# Editing a nanobody against ribosomal protein L29

The target is 50S ribosomal protein L29 from Oscillibacter.

Target sequence: MSVYTTEELLEAKRSIASTLGKCEKAVLKLAPGKSQHTLTVRRIRAFQISLELIDQALKDAEPEITTNL

Starting nanobody, numbered sequentially along its chain: QVQLVESGGGMVQPGGSLRLSCAASGFTFEDYEMSWVRRAPGKGPEWVSDIFQFSGYSYYADSVKGRFTISRDNAKNTLYLQMNSLKPEDTALYYCVKHDYGSGKLIRSWGQGTQVTVSS

The predicted pose of the binder on its target:
Amino acid sequence: MSVYTTEELLEAKRSIASTLGKCEKAVLKLAPGKSQHTLTVRRIRAFQISLELIDQALKDAEPEITTNL
Amino acid sequence: QVQLVESGGGMVQPGGSLRLSCAASGFTFEDYEMSWVRRAPGKGPEWVSDIFQFSGYSYYADSVKGRFTISRDNAKNTLYLQMNSLKPEDTALYYCVKHDYGSGKLIRSWGQGTQVTVSS
Repeated sequence: MSVYTTEELLEAKRSIASTLGKCEKAVLKLAPGKSQHTLTVRRIRAFQISLELIDQALKDAEPEITTNL
Repeated sequence: QVQLVESGGGMVQPGGSLRLSCAASGFTFEDYEMSWVRRAPGKGPEWVSDIFQFSGYSYYADSVKGRFTISRDNAKNTLYLQMNSLKPEDTALYYCVKHDYGSGKLIRSWGQGTQVTVSS
């Protein structure tokens, strides 16, 4: 079982996904081979890993039941 | 009202390809994370692939990596799954899923599914 609640995991996911999108846009404006580009690429990968881990925790806990709206 | 309508399934021989589509309506498609989920006979749901709304990132179940590609066309409100090198193990009912996190709960809306059958 995850130590974190579903609400906490969803909040983290939302924040990380938004920041990942911003990093992806920013990296396009940075020169490859410069330190800032390298740091941004590393952050992008860290956020991708984090999103997958959060999603795994959400899937392992208990699936939410679908509601048609 | 939210509607998700899958299409593009059918029968195909091993090694073949199919492209699934999911037509979405009743919500602002580009604002939501979407997934493909499949149910094989006698098995529970398997999460096949996810595509995010805030990022260009997508990811896949290990069983389909390198063979399946998820994509979305926000202008057409359509989610896609390109399935290549199909195997009998891919036989399943494939669902389009919308994820809604806005209430602090994980709420998912599912389509009716489209059948994919891979057999000789």

Every structure and effect on binding here is computed from a model of the interface, not measured.

## 1. p.Ser55Asp

Binder Ser55, in CDR2, rests against target Leu20 and hydrogen-bonds to target Glu24. With aspartate in its place, predicted binding drops sharply. The mutant has no reliable pose, plausibly because Glu24 repels the new carboxylate. The starting design remains the baseline.

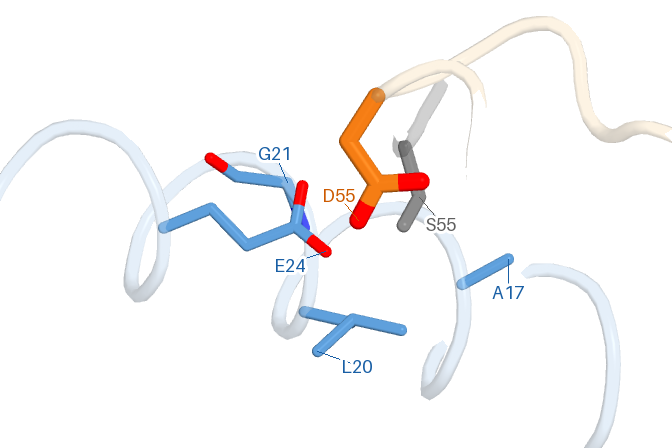
The p.Ser55Asp edit overlaid on the baseline pose, with the old side chain gray, the new one orange, and target residues, including Leu20 and Glu24, blue. Here and below, any dashes link polar atoms that lie close in one sampled model; the text counts only contacts that most of the models share.

## 2. p.Ser55Glu

The same serine, beside target Leu20 and Glu24, now becomes glutamate. With this edit, the nanobody likely ranks far below the baseline as a binder. Its placement is uncertain, and the longer side chain probably brings the same charge conflict with added bulk. Ser55 stays.

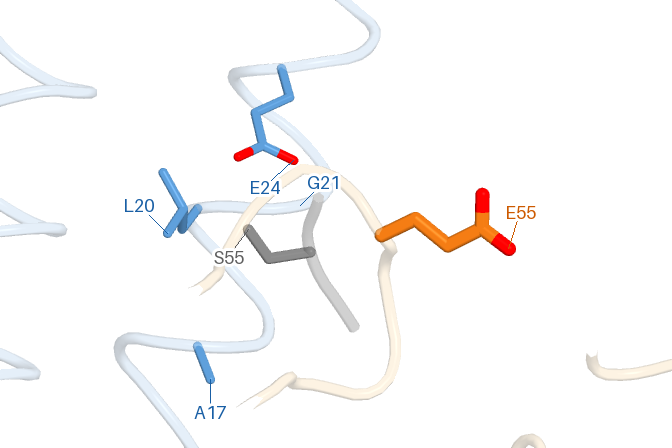
The p.Ser55Glu edit overlaid on the baseline pose near target Leu20 and Glu24.

## 3. p.Tyr59Glu

Glutamate replaces CDR2 Tyr59, which lies against target Glu52 and Asp55 and hydrogen-bonds to target Asp55 and Lys59. This edit is expected to weaken the complex greatly, and it is set aside. No dependable arrangement emerges. Losing the ring and placing a negative charge beside two acidic residues probably outweighs any attraction to Lys59.

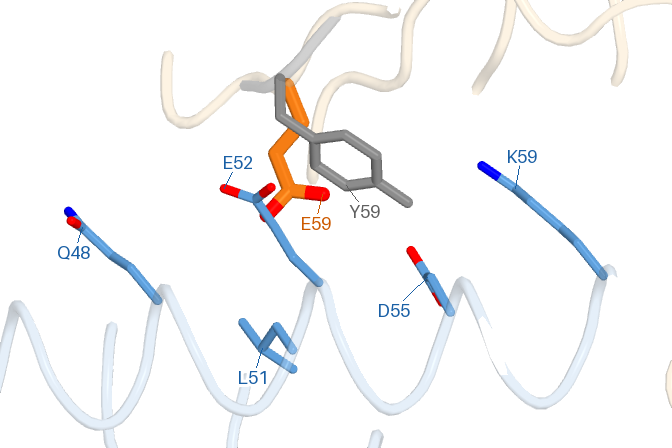
The p.Tyr59Glu edit overlaid on the baseline pose near target Glu52, Asp55 and Lys59.

## 4. p.Tyr57Phe

CDR2 Tyr57 contacts target Gln48 and Glu52, hydrogen-bonding to the latter. After the change to phenylalanine, predicted affinity is higher, and this mutant becomes the baseline. The ring now meets target Leu20, Gln48 and Leu51, while binder Leu106 loses contact with target Leu10. Without its hydroxyl, the ring seems free to settle against the nonpolar Leu20 and Leu51, which may more than repay the lost hydrogen bond.

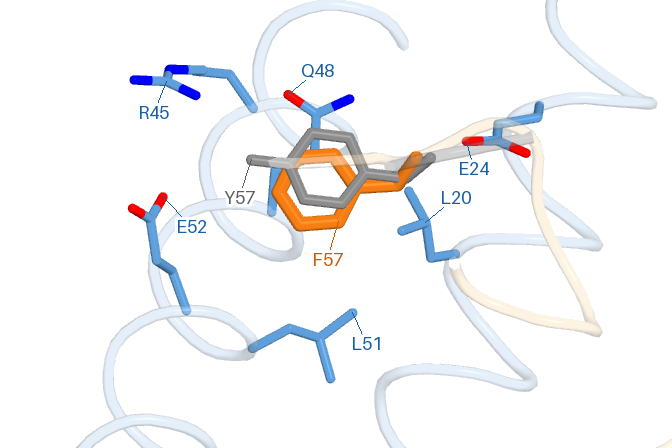
The p.Tyr57Phe edit with target Leu20, Gln48, Leu51 and Glu52.

## 5. p.Leu106Tyr

In the new baseline, CDR3 Leu106 leans on target Leu58 and shares a backbone hydrogen bond with target Glu64. Given tyrosine here, predicted binding falls steeply, so the edit is dropped. The binder cannot be placed with confidence; a long, rigid ring with a polar tip may not fit this space.

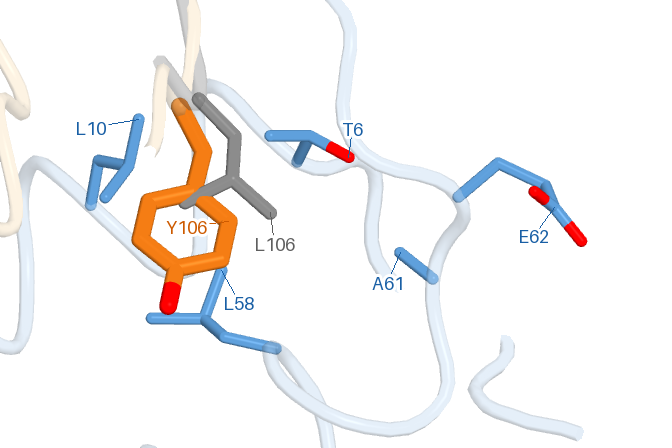
The p.Leu106Tyr edit overlaid on the baseline pose near target Leu10, Leu58 and Glu62.

## 6. p.Leu106Val

Valine next replaces the same leucine, shortening the side chain that touches target Leu58. With this edit, the binder likely ranks above the baseline, and Val106 is carried forward. Contacts with target Leu10 and Glu62 replace those with Leu58 and Glu64. A compact nonpolar group may let CDR3 sit more snugly against the helix bearing Leu10.

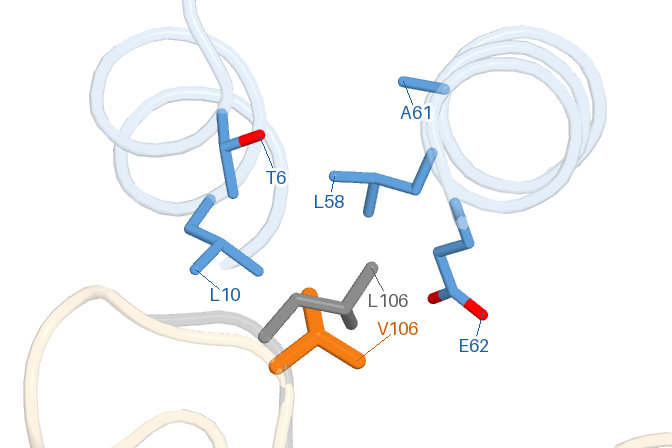
The p.Leu106Val edit with target Leu10, Leu58 and Glu62.

## 7. p.Phe57Leu

Binder Phe57, currently against target Gln48 and Leu51, becomes leucine. The edit is expected to weaken the complex severely, so Phe57 stays. The mutant's pose is unresolved. Since both tyrosine and phenylalanine fare better, this site probably needs the reach and flat face of a ring, which hydrophobicity alone cannot supply.

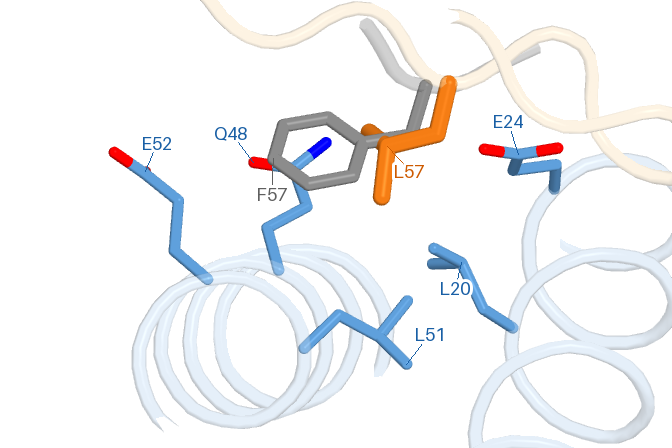
The p.Phe57Leu edit overlaid on the baseline pose near target Gln48 and Leu51.

## 8. p.Gly56Ala

CDR2 Gly56 hydrogen-bonds through its backbone to target Glu24. After the change to alanine, predicted affinity is lower, and glycine is kept. The hydrogen bond survives, so the contacts do not explain the loss. The loop may need a backbone conformation that glycine adopts more easily.

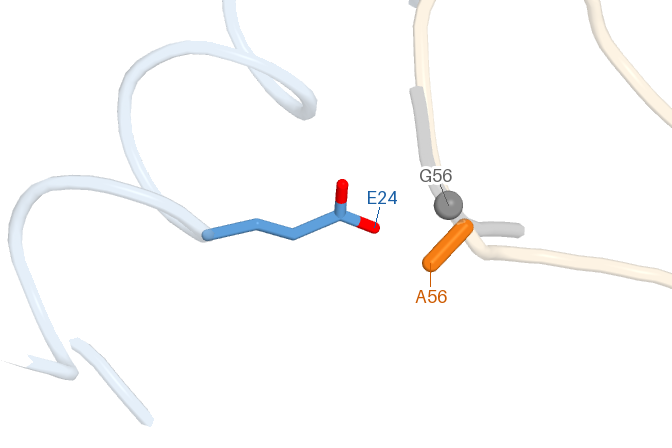
The p.Gly56Ala edit with target Glu24.

## 9. p.Glu33Leu

CDR1 Glu33 forms a salt bridge with target Lys13 but also lies near the like-charged target Asp55. Given leucine here, modelled binding drops heavily, and the baseline stands. No trustworthy pose results. Leucine removes both the attraction and the repulsion, and the result suggests that the salt bridge matters more.

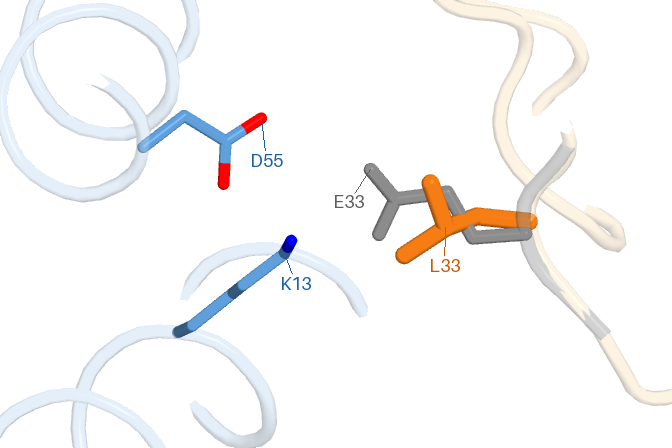
The p.Glu33Leu edit overlaid on the baseline pose near target Lys13 and Asp55.

## 10. p.Glu33Asp

Aspartate shortens binder Glu33, the partner of target Lys13, by one methylene. With this edit, the binder likely ranks far below the baseline, so Glu33 stays. Yet the salt bridge persists, and binder Phe52 gains contact with target Asp55. These contacts do not account for the decline. Perhaps glutamate's length allows the bridge to form with less strain.

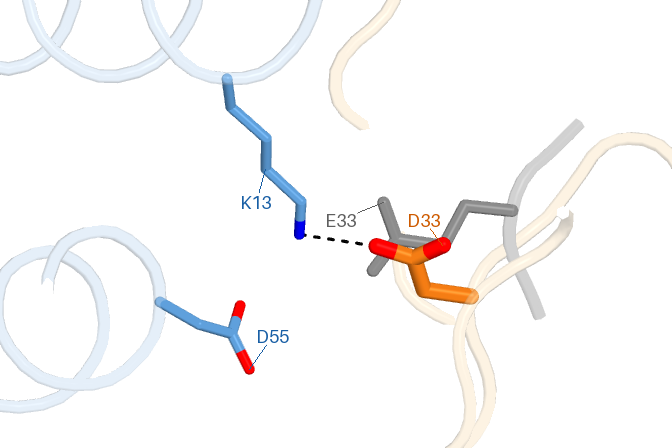
The p.Glu33Asp edit with target Lys13 and Asp55.

## 11. p.Phe54Ile

Isoleucine replaces CDR2 Phe54, which in this baseline only grazes target Ala17 and Gly21. The edit is expected to leave the strength of the complex about unchanged and is not kept. Ile54 rests on Ala17, and binder framework Pro45 gains contact with target Glu64. Position 54 seems peripheral enough to accept either nonpolar side chain.

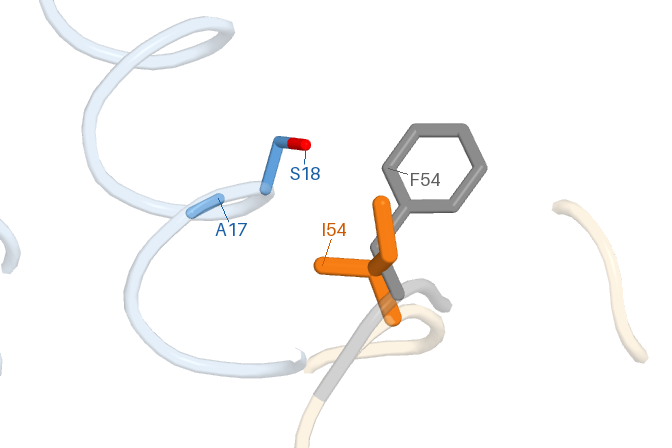
The p.Phe54Ile edit with target Ala17 and Ser18.

## 12. p.Lys105Leu

CDR3 Lys105 just brushes target Leu10. After the change to leucine, predicted affinity is about the same, and lysine is retained. Leu105 lightly touches target Leu10 and Ile65, and binder Val106 and Arg108 gain backbone hydrogen bonds with Ile65. Binder Tyr101 picks up target Leu58 but loses its hydrogen bond to target Lys13. These changes may roughly cancel.

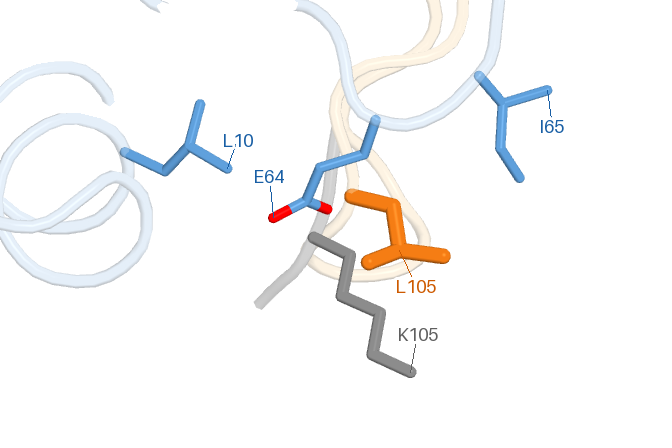
The p.Lys105Leu edit with target Leu10, Glu64 and Ile65.

## 13. p.Val106Thr

Binder Val106 sits against target Leu10 and Glu62, and threonine swaps one of its methyl groups for a hydroxyl. Predicted binding drops sharply, so valine stays. The modelled placement is unreliable. Because the two residues are nearly the same shape, the likely cost is burying a polar group against Leu10.

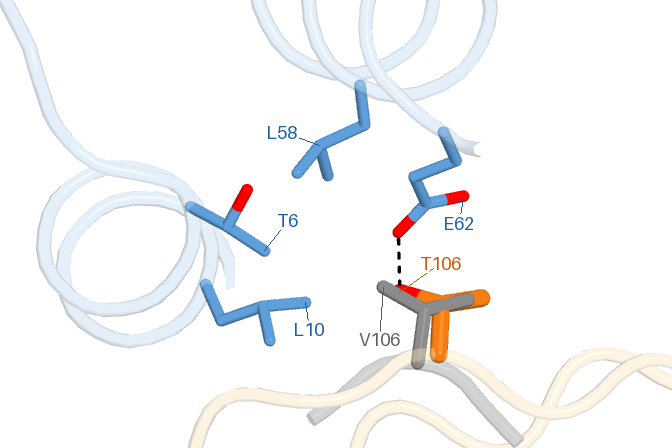
The p.Val106Thr edit with target Leu10, Leu58 and Glu62.

## 14. p.Val106Glu

The same valine, against target Leu10 and Glu62, becomes glutamate. With this edit, the binder likely ranks far below the baseline, which is retained. No convincing pose is found. A carboxylate is probably costly to desolvate beside Leu10 and may also be repelled by Glu62.

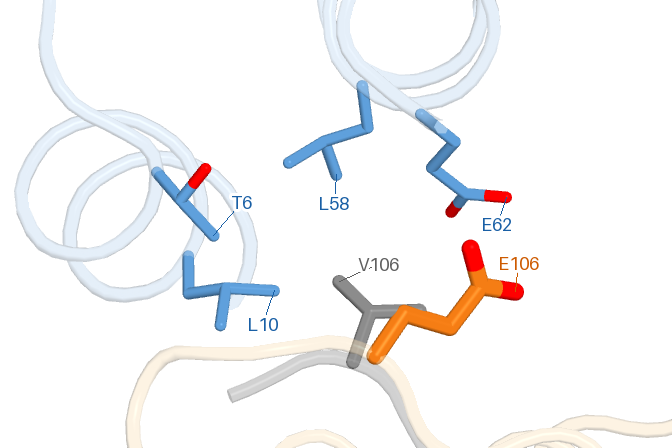
The p.Val106Glu edit overlaid on the baseline pose near target Leu10 and Glu62.

## 15. p.Phe52Tyr

CDR2 Phe52 lies against target Lys13 and Leu51, and tyrosine adds a hydroxyl to its ring. This edit is expected to strengthen the complex, and the mutant becomes the baseline. Tyr52 hydrogen-bonds to target Lys13 and Asp55 while contacting target Ala17 and Leu51, although binder Tyr101 loses its own hydrogen bond to Lys13. The gain probably arises because the hydroxyl finds polar partners while the ring keeps its nonpolar support.

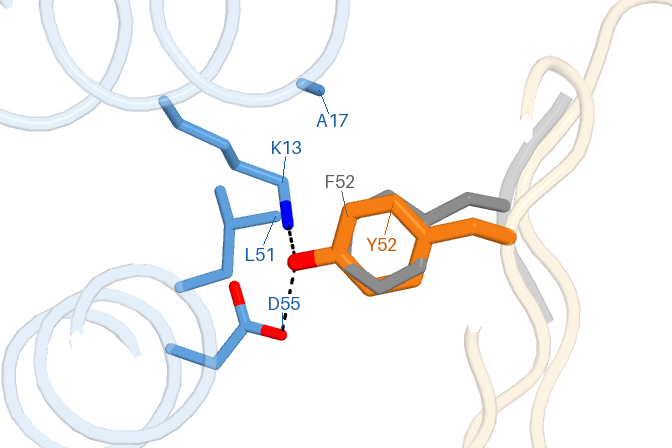
The p.Phe52Tyr edit with target Lys13, Ala17, Leu51 and Asp55.

## 16. p.Gly104Phe

CDR3 Gly104 makes only glancing contact with target Thr6, Glu7 and Leu10. After the change to phenylalanine, predicted affinity is about the same, so glycine stays. The ring rests on Glu7, and binder Tyr101 gains contact with target Leu58. There seems to be room for bulk here, but little reward for covering a charged residue.

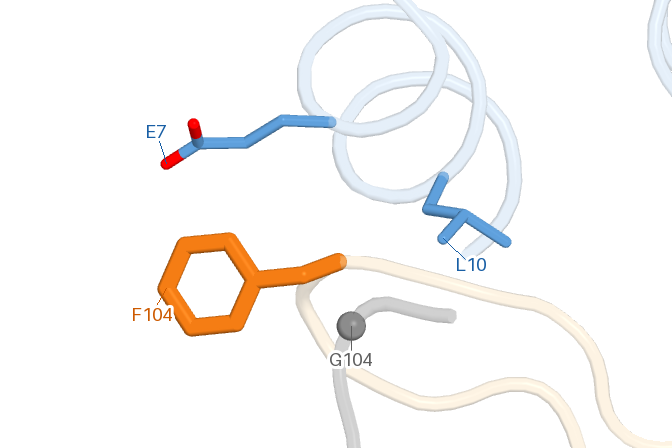
The p.Gly104Phe edit with target Glu7 and Leu10.

## What the target wants from a binder

The best design carries p.Phe52Tyr, p.Tyr57Phe and p.Leu106Val. It has a confidently modelled interface and is predicted to bind far better than the starting nanobody.

Final sequence: QVQLVESGGGMVQPGGSLRLSCAASGFTFEDYEMSWVRRAPGKGPEWVSDIYQFSGFSYYADSVKGRFTISRDNAKNTLYLQMNSLKPEDTALYYCVKHDYGSGKVIRSWGQGTQVTVSS

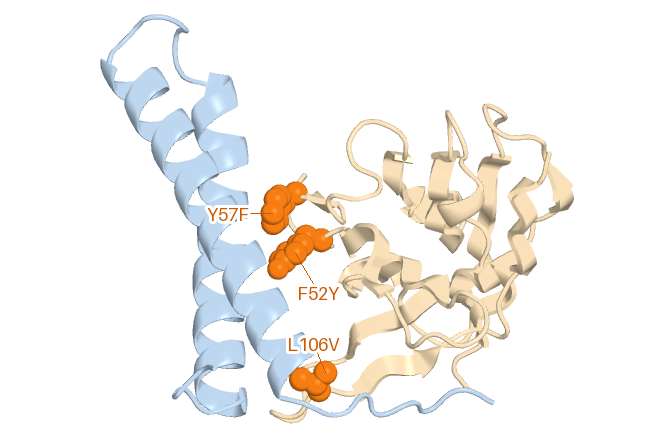
The final complex, with the target pale blue, the binder pale orange, and the side chains that differ from the start as orange spheres.

The predictions favor aromatic CDR2 residues against the target's helices, each matched to its surroundings. Binder position 57 prefers phenylalanine, facing target Leu20 and Leu51. Tyrosine suits binder positions 52 and 59, where it hydrogen-bonds to target Asp55 and to Lys13 or Lys59, respectively.

They also favor glutamate at binder position 33, paired with target Lys13, glycine at 56, and a compact nonpolar valine at 106, against target Leu10. Binder Trp47 and Asp50 meet target Lys59, and binder Tyr101 meets target Leu10 and Lys13, but no mutant tests these three. Binder positions 54, 104 and 105 tolerate the nonpolar edits tried without clear benefit.

In the binder, the predictions disfavor acidic residues at 55 and 59, leucine at 57, alanine at 56, leucine or aspartate at 33, and polar, acidic or bulky side chains at 106. Even a single hydroxyl or methylene can change predicted binding substantially, so a conservative edit must be judged against the target surface it faces.